Biochemist: The target is a pentapeptide repeat-containing protein from Phnomibacter, possibly just one domain of it: MLREYEQCSFSGFAFSGYQLQGKQFSDCSFTDCDLSMANIEGTAFREVRFIRCKLVGLQFDGCNPFLFEIQPEGCQLQLAAFANMKLKQARFVQCHMHEVDFSNADLSKASFTDCDLAGAIFDNTNLEQADFRTAIHYAIDPAANRMKKAKFSINGLPGLLHKYQLDIS

The starting design is a 64-residue minibinder: DEERLFAIIAKLNSGEELTEDERKFYIEAVRPNFEQMYKEYGLEPTEEAFQEYLAEVEAENRRR

In silico complex, binder last:
Amino acid sequence: MLREYEQCSFSGFAFSGYQLQGKQFSDCSFTDCDLSMANIEGTAFREVRFIRCKLVGLQFDGCNPFLFEIQPEGCQLQLAAFANMKLKQARFVQCHMHEVDFSNADLSKASFTDCDLAGAIFDNTNLEQADFRTAIHYAIDPAANRMKKAKFSINGLPGLLHKYQLDIS
Amino acid sequence: DEERLFAIIAKLNSGEELTEDERKFYIEAVRPNFEQMYKEYGLEPTEEAFQEYLAEVEAENRRR
Repeated sequence: MLREYEQCSFSGFAFSGYQLQGKQFSDCSFTDCDLSMANIEGTAFREVRFIRCKLVGLQFDGCNPFLFEIQPEGCQLQLAAFANMKLKQARFVQCHMHEVDFSNADLSKASFTDCDLAGAIFDNTNLEQADFRTAIHYAIDPAANRMKKAKFSINGLPGLLHKYQLDIS
Repeated sequence: DEERLFAIIAKLNSGEELTEDERKFYIEAVRPNFEQMYKEYGLEPTEEAFQEYLAEVEAENRRR
């Protein structure tokens, strides 16, 4: 029974509902895979790329935290959970991230390139130097998060004022 | 089953040849994702399109 996968490529598979607990993925890539609803409790992801994957509802905050690192690009991450995780310098590229939970996470120096963050939760989150300049639809309360030197586009600044229910036009 | 699929993927990644039964299992493990993707884009999931998709997917699974 193989539990450790190193430098493996996984392409084109529907892993929905699979039990991945106890598996370890190091320097692996998942391409065009559906991992939605998979059980990743205790699963290790160390330098793992996800390209055009469905990762809907995945509880990454239940993964093995040792050297956790994922690089999602073009992924569906709706309802995924990253609460309390150490995600410094994490890079999300072209991801659909509706209602993702980042509560209490360390996202310092992270980037959200061309990501849609509607309904994503940033509460007590370290966003120092995080880059939101090409992200859309976020609502981030500056009083509830650490945001020193976080990067925003001018057109995205209303996302920092959402709690005040302003009429902006 | 799940363990069988992961064993087959490991064989592909190592460059080993699949048996006829393993290849049938692998092909049918890929087909549902192909059909769902085509459905989402409003495309016709023809067998010809599937064979092109499968060739691409297999090449990716045999890399490294």

Where do they meet?

Structural biologist: Binder helix 1 lies across an aromatic patch that includes target F10, F13, F15 and Y18. Helix 2 reaches target F13, D32 and K54, while helix 3 sits by target S11 and G12. All structures and binding effects here are computed predictions, not measurements. Each step is compared with the baseline, the best design so far.

Biochemist: What does E40K do in helix 2?

Structural biologist: It is predicted to bind worse. Binder E40 forms a salt bridge with target K54, and the mutant has no reliable pose. Facing one lysine with another probably turns attraction into repulsion.

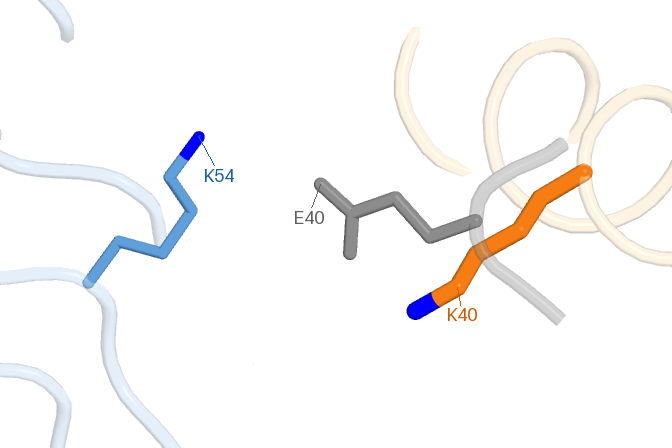
E40K beside target K54, with the old side chain gray, the new one orange and target residues blue. Each close-up shows one of several predicted models, with close polar atoms joined by dashes; the text goes by what most predictions agree on, which may be fewer bonds.

Biochemist: And N13S, in helix 1?

Structural biologist: Computed binding goes down. The asparagine rests on target C8 and hydrogen-bonds to the S9 backbone. Serine may be too short for that, though its placement is uncertain.

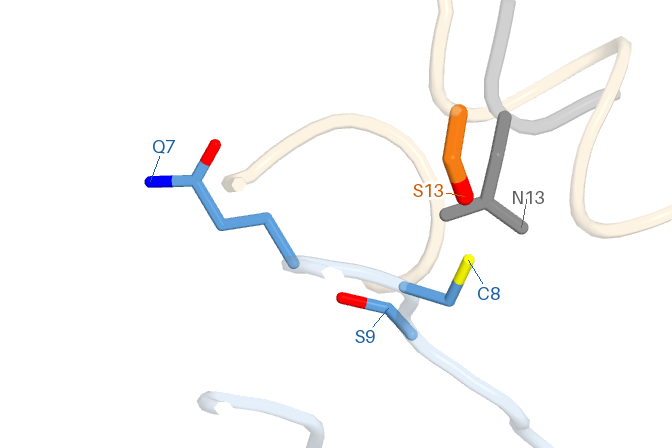
N13S with target Q7, C8 and S9.

Biochemist: What about L5S, on the same helix?

Structural biologist: The modelled interface deteriorates. Leucine covers target F13, F15 and Y18, which a small polar serine is unlikely to manage. No convincing pose emerges.

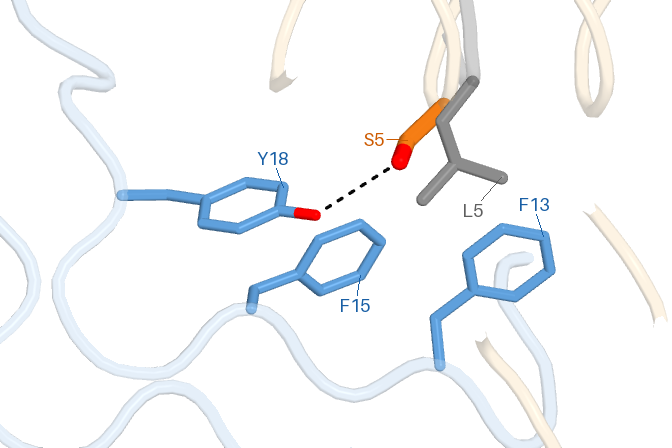
L5S with target F13, F15 and Y18.

Biochemist: How does its neighbor F6Y fare?

Structural biologist: The predicted effect is negative, with no dependable pose. Binder F6 nestles among target Y5, F10, F15, Y18, L20, K23 and F25. This largely nonpolar pocket may lack room or a partner for a hydroxyl.

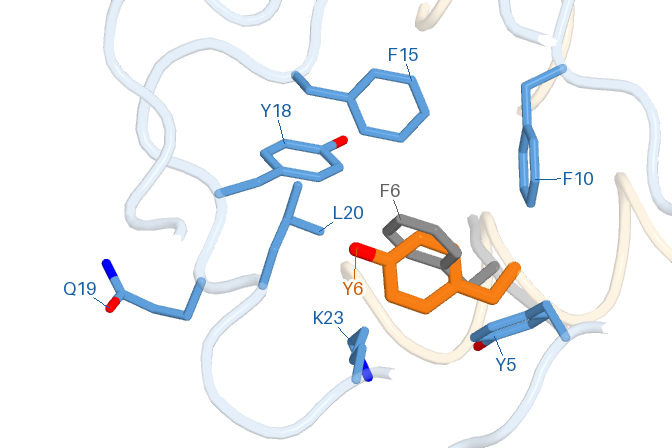
F6Y amid target Y5, F10, F15, Y18, Q19, L20 and K23.

Biochemist: And E2Q, at the start of helix 1?

Structural biologist: The modelled interface improves, so E2Q enters the baseline. Glutamine keeps the contact with target Y18 and the hydrogen bond to the Q19 backbone, and now also packs against Q19. A neutral amide may be easier to tuck in than a carboxylate.

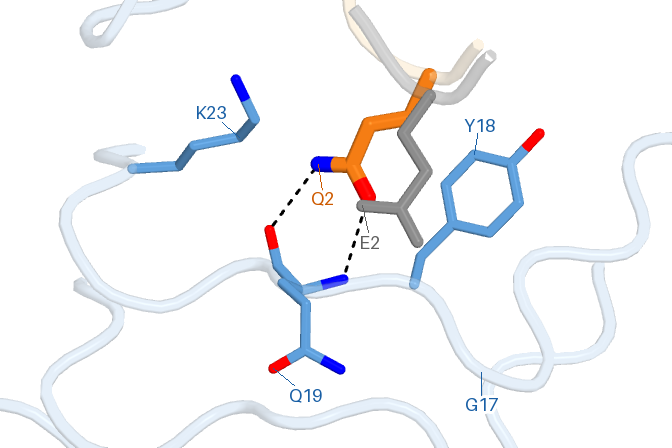
E2Q with target G17, Y18, Q19 and K23.

Biochemist: What happens with Y53F in helix 3?

Structural biologist: It is predicted to bind worse. Tyrosine grazes target G12 and D32, whereas phenylalanine brushes only G12; elsewhere, binder E3 gains contact with target M1. The hydroxyl may favor D32, but such faint contacts explain little.

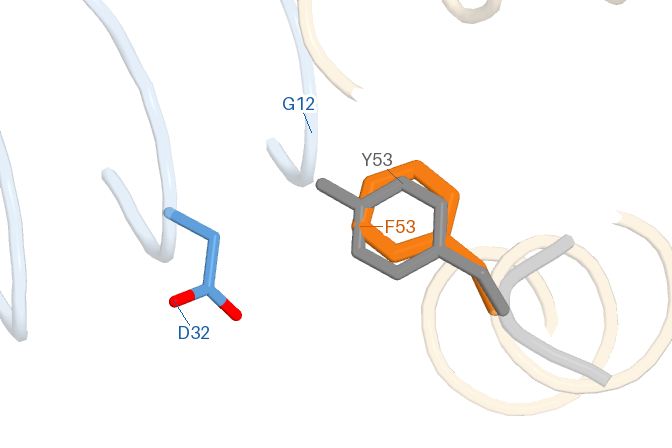
Y53F with target G12 and D32.

Biochemist: Back in helix 1, what about Q2I?

Structural biologist: Computed binding drops sharply, and the pose becomes uncertain. Isoleucine's branched side chain cannot hydrogen-bond, so the position by target Y18 and Q19 seems to prefer something longer and polar.

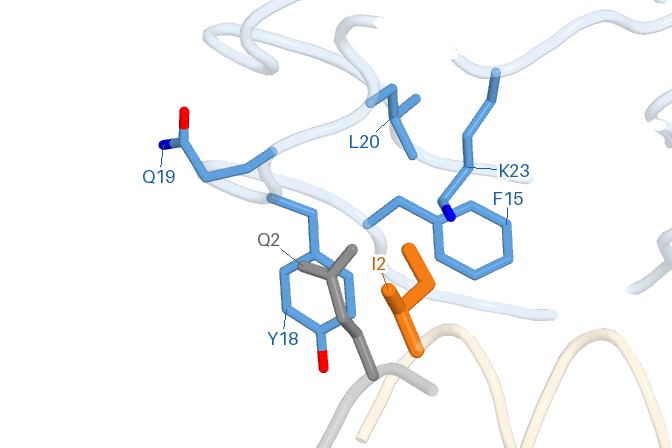
Q2I with target F15, Y18, Q19, L20 and K23.

Biochemist: And F6Y with Q2 in place?

Structural biologist: The predicted effect is strongly negative. Phenylalanine's fit among the target's aromatic rings again gives way to an unreliable pose, suggesting that the hydroxyl is unwelcome on either background.

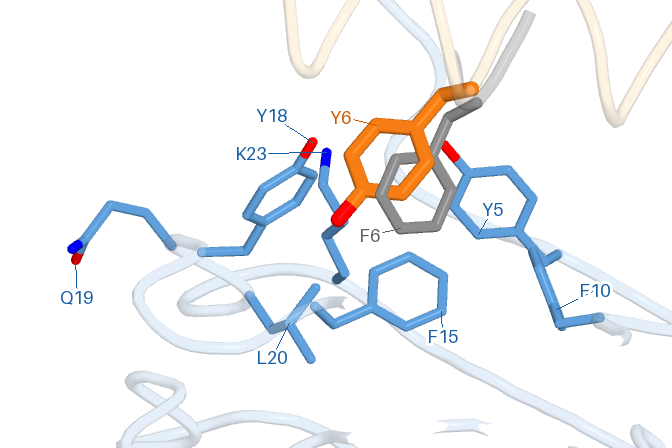
F6Y with target Y5, F10, F15, Y18, Q19, L20 and K23.

Biochemist: What does A10M do, a turn further along?

Structural biologist: Computed binding goes up, and M10 is kept. Alanine hardly reaches target L2, but methionine packs against L2, Y5, C8 and F10, plausibly filling vacant hydrophobic space. Binder E3 gains contact with target M1, while binder N13 loses its packing on target C8.

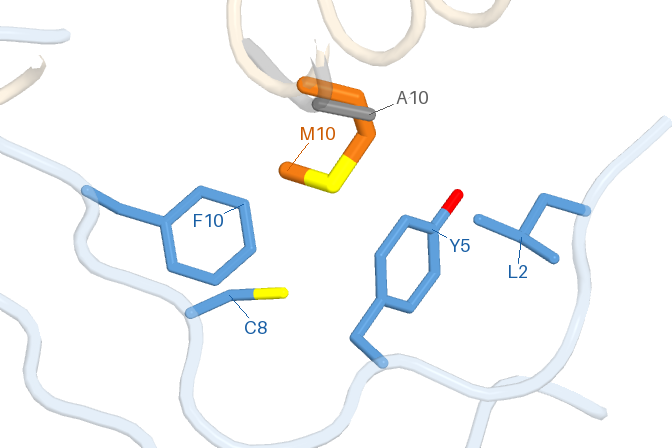
A10M with target L2, Y5, C8 and F10.

Biochemist: How about A29K in helix 2?

Structural biologist: The modelled interface deteriorates, so alanine stays. In this baseline it skims target G12, F13 and A14; lysine merely skims G12, F13 and Y18. A charge beside those rings may be costly, but the contacts give no clear cause.

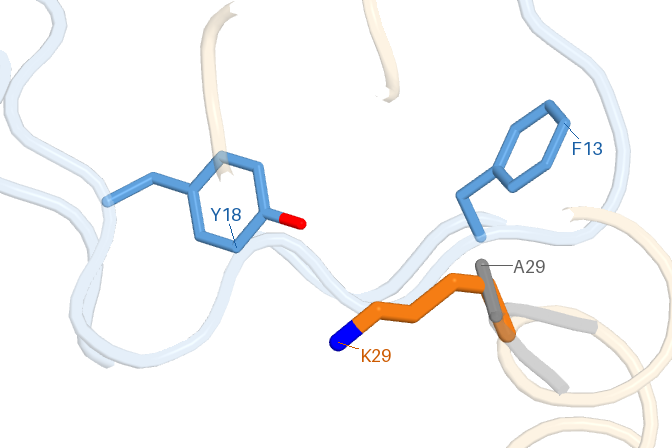
A29K with target F13 and Y18.

Biochemist: And Y53F now that M10 is present?

Structural biologist: The predicted effect is negative. Phenylalanine sits more firmly against target G12 than tyrosine does, so the contacts do not account for this result.

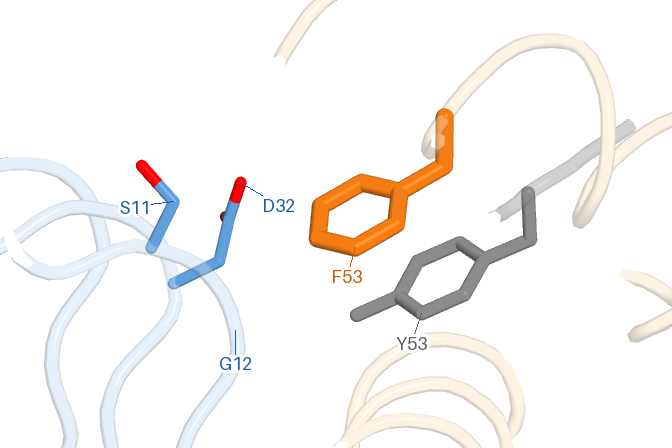
Y53F with target S11, G12 and D32.

Biochemist: What about E60L, later in helix 3?

Structural biologist: It is predicted to bind better and joins the baseline. Glutamate's contact here is a backbone hydrogen bond to target S9; leucine packs against target S11, although binder V57 loses its packing on target G12. An uncharged, helix-friendly side chain may suit this surface better.

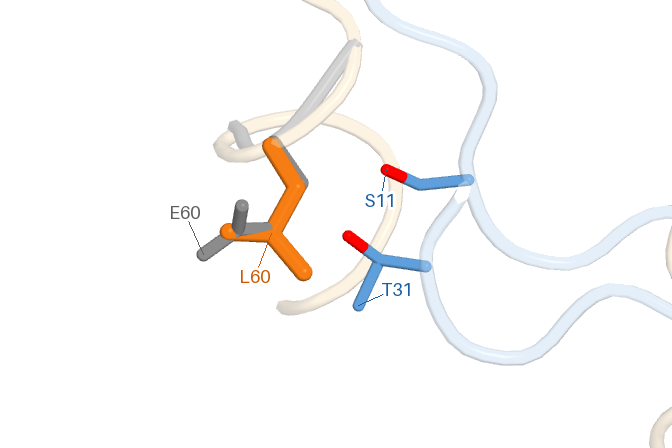
E60L with target S11 and T31.

Biochemist: What do E40D and Y41K do together in helix 2?

Structural biologist: The modelled interface improves, and both are carried forward. Aspartate preserves the salt bridge to target K54, while neither residue at binder position 41 makes a lasting target contact. Binder N33 gains packing on target A14, and binder M37 on target D32. The helix may settle closer, but neither mutation can be credited alone.

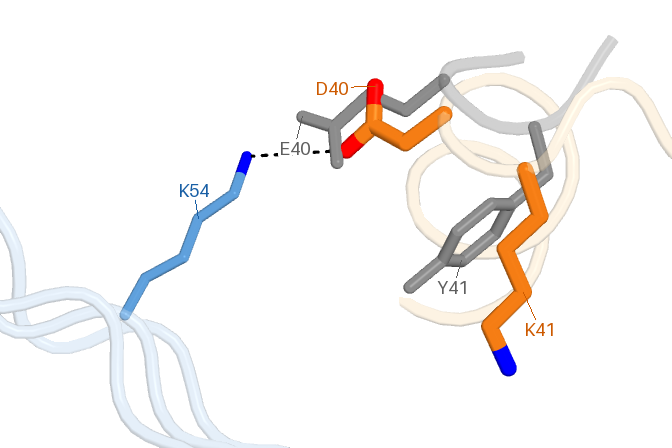
E40D and Y41K with target K54.

Biochemist: How does Y53F fare on this baseline?

Structural biologist: It is predicted to bind much worse. Tyrosine now hydrogen-bonds to target D32; phenylalanine packs on G12 and D32 but cannot make that bond. Binder A29 and N33 also lose their packing on target F13 and A14, respectively. The missing bond may explain why this loss is larger than the earlier ones.

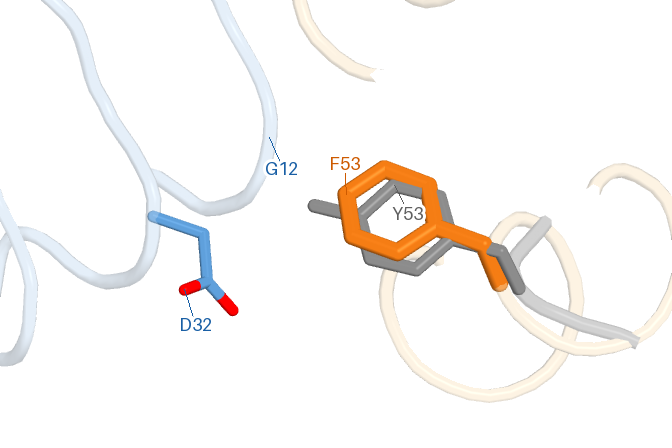
Y53F beside target G12 and D32.

Biochemist: And R23E in helix 2?

Structural biologist: Computed binding is essentially unchanged, so the baseline stands. Neither side chain engages the target steadily, which may explain why reversing the charge is tolerated, even though binder A29 loses its packing on target F13.

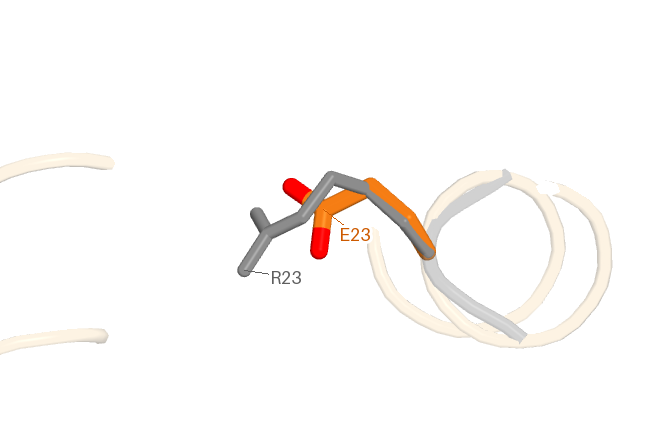
R23E, with no target residue near enough to draw.

Biochemist: What about L5K in helix 1?

Structural biologist: The modelled interface deteriorates badly. Lysine keeps leucine's contacts with target F13 and Y18, adds F15, and hydrogen-bonds to Y18 and the A14 backbone. However, binder N33 loses its packing on target A14, and binder N61 on target F13. Taken with L5S, this suggests the position needs a hydrophobic residue, and that new hydrogen bonds do not repay burying a charge.

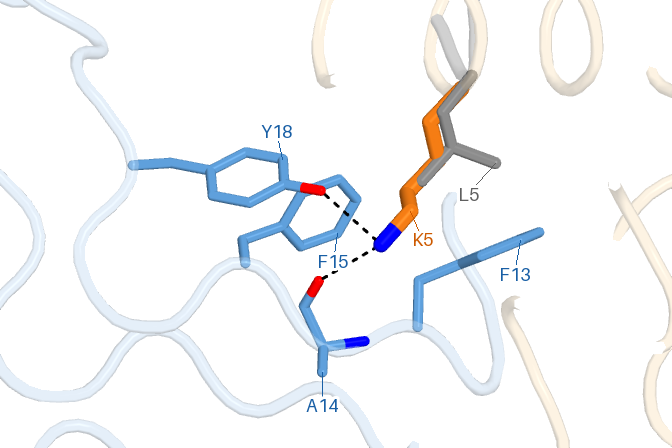
L5K with target F13, A14, F15 and Y18.

Biochemist: And R63K in helix 3?

Structural biologist: The predicted effect is neutral, and arginine stays. It has no consistent target contact, and lysine, with the same charge, only grazes target S9.

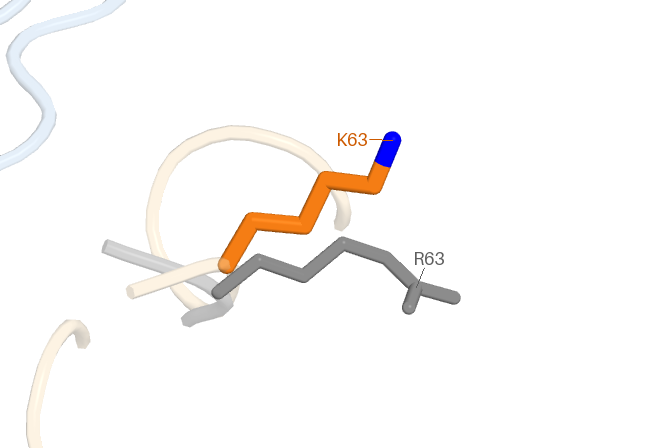
R63K, with no target residue close enough to show.

Biochemist: What does R64M do in the tail?

Structural biologist: It is predicted to bind about as well, and is not adopted. Arginine's light touch on target Q7 and C8 disappears with methionine, apparently at little cost.

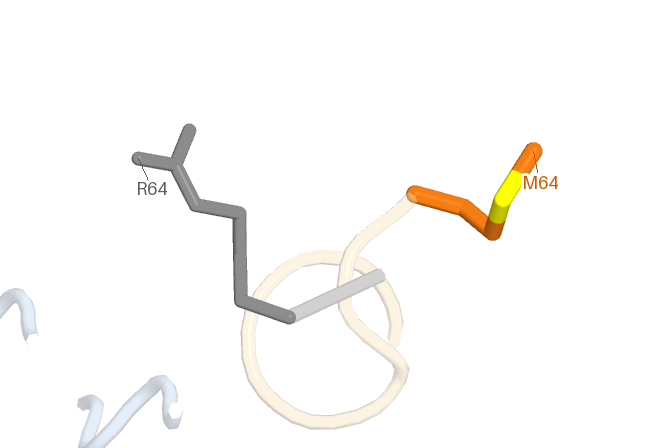
R64M, with the old binder laid onto the new pose and no target residue near enough to draw.

Biochemist: Which design comes out best?

Structural biologist: The one carrying E2Q, A10M, E40D, Y41K and E60L, which has a confidently modelled interface and is predicted to bind far better than the start: DQERLFAIIMKLNSGEELTEDERKFYIEAVRPNFEQMYKDKGLEPTEEAFQEYLAEVEALNRRR

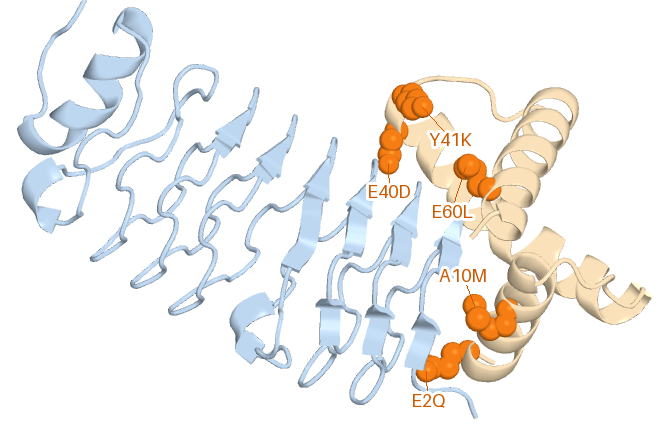
The final complex, with the target pale blue, the binder pale orange and side chains that differ from the start as orange spheres.

Biochemist: So what does this target want from a binder?

Structural biologist: The predictions favor a hydrophobic face on helix 1, with binder L5, F6, I9 and M10 covering the aromatic patch and M10 extending to target L2 and C8. Binder Y26, A29 and V30 surround target F13, and L60 rests on target S11, though I9, Y26 and V30 are never varied.

Around that core, they favor matched polar groups: glutamine at binder position 2 for the target Q19 backbone, asparagine at 13 for the S9 backbone, an acid at 40 for K54, and tyrosine at 53 for D32. They disfavor serine or lysine at 5, tyrosine at 6, isoleucine at 2, serine at 13, lysine at 29 or 40, and phenylalanine at 53. The mutations tried at peripheral positions 23, 63 and 64 make little predicted difference.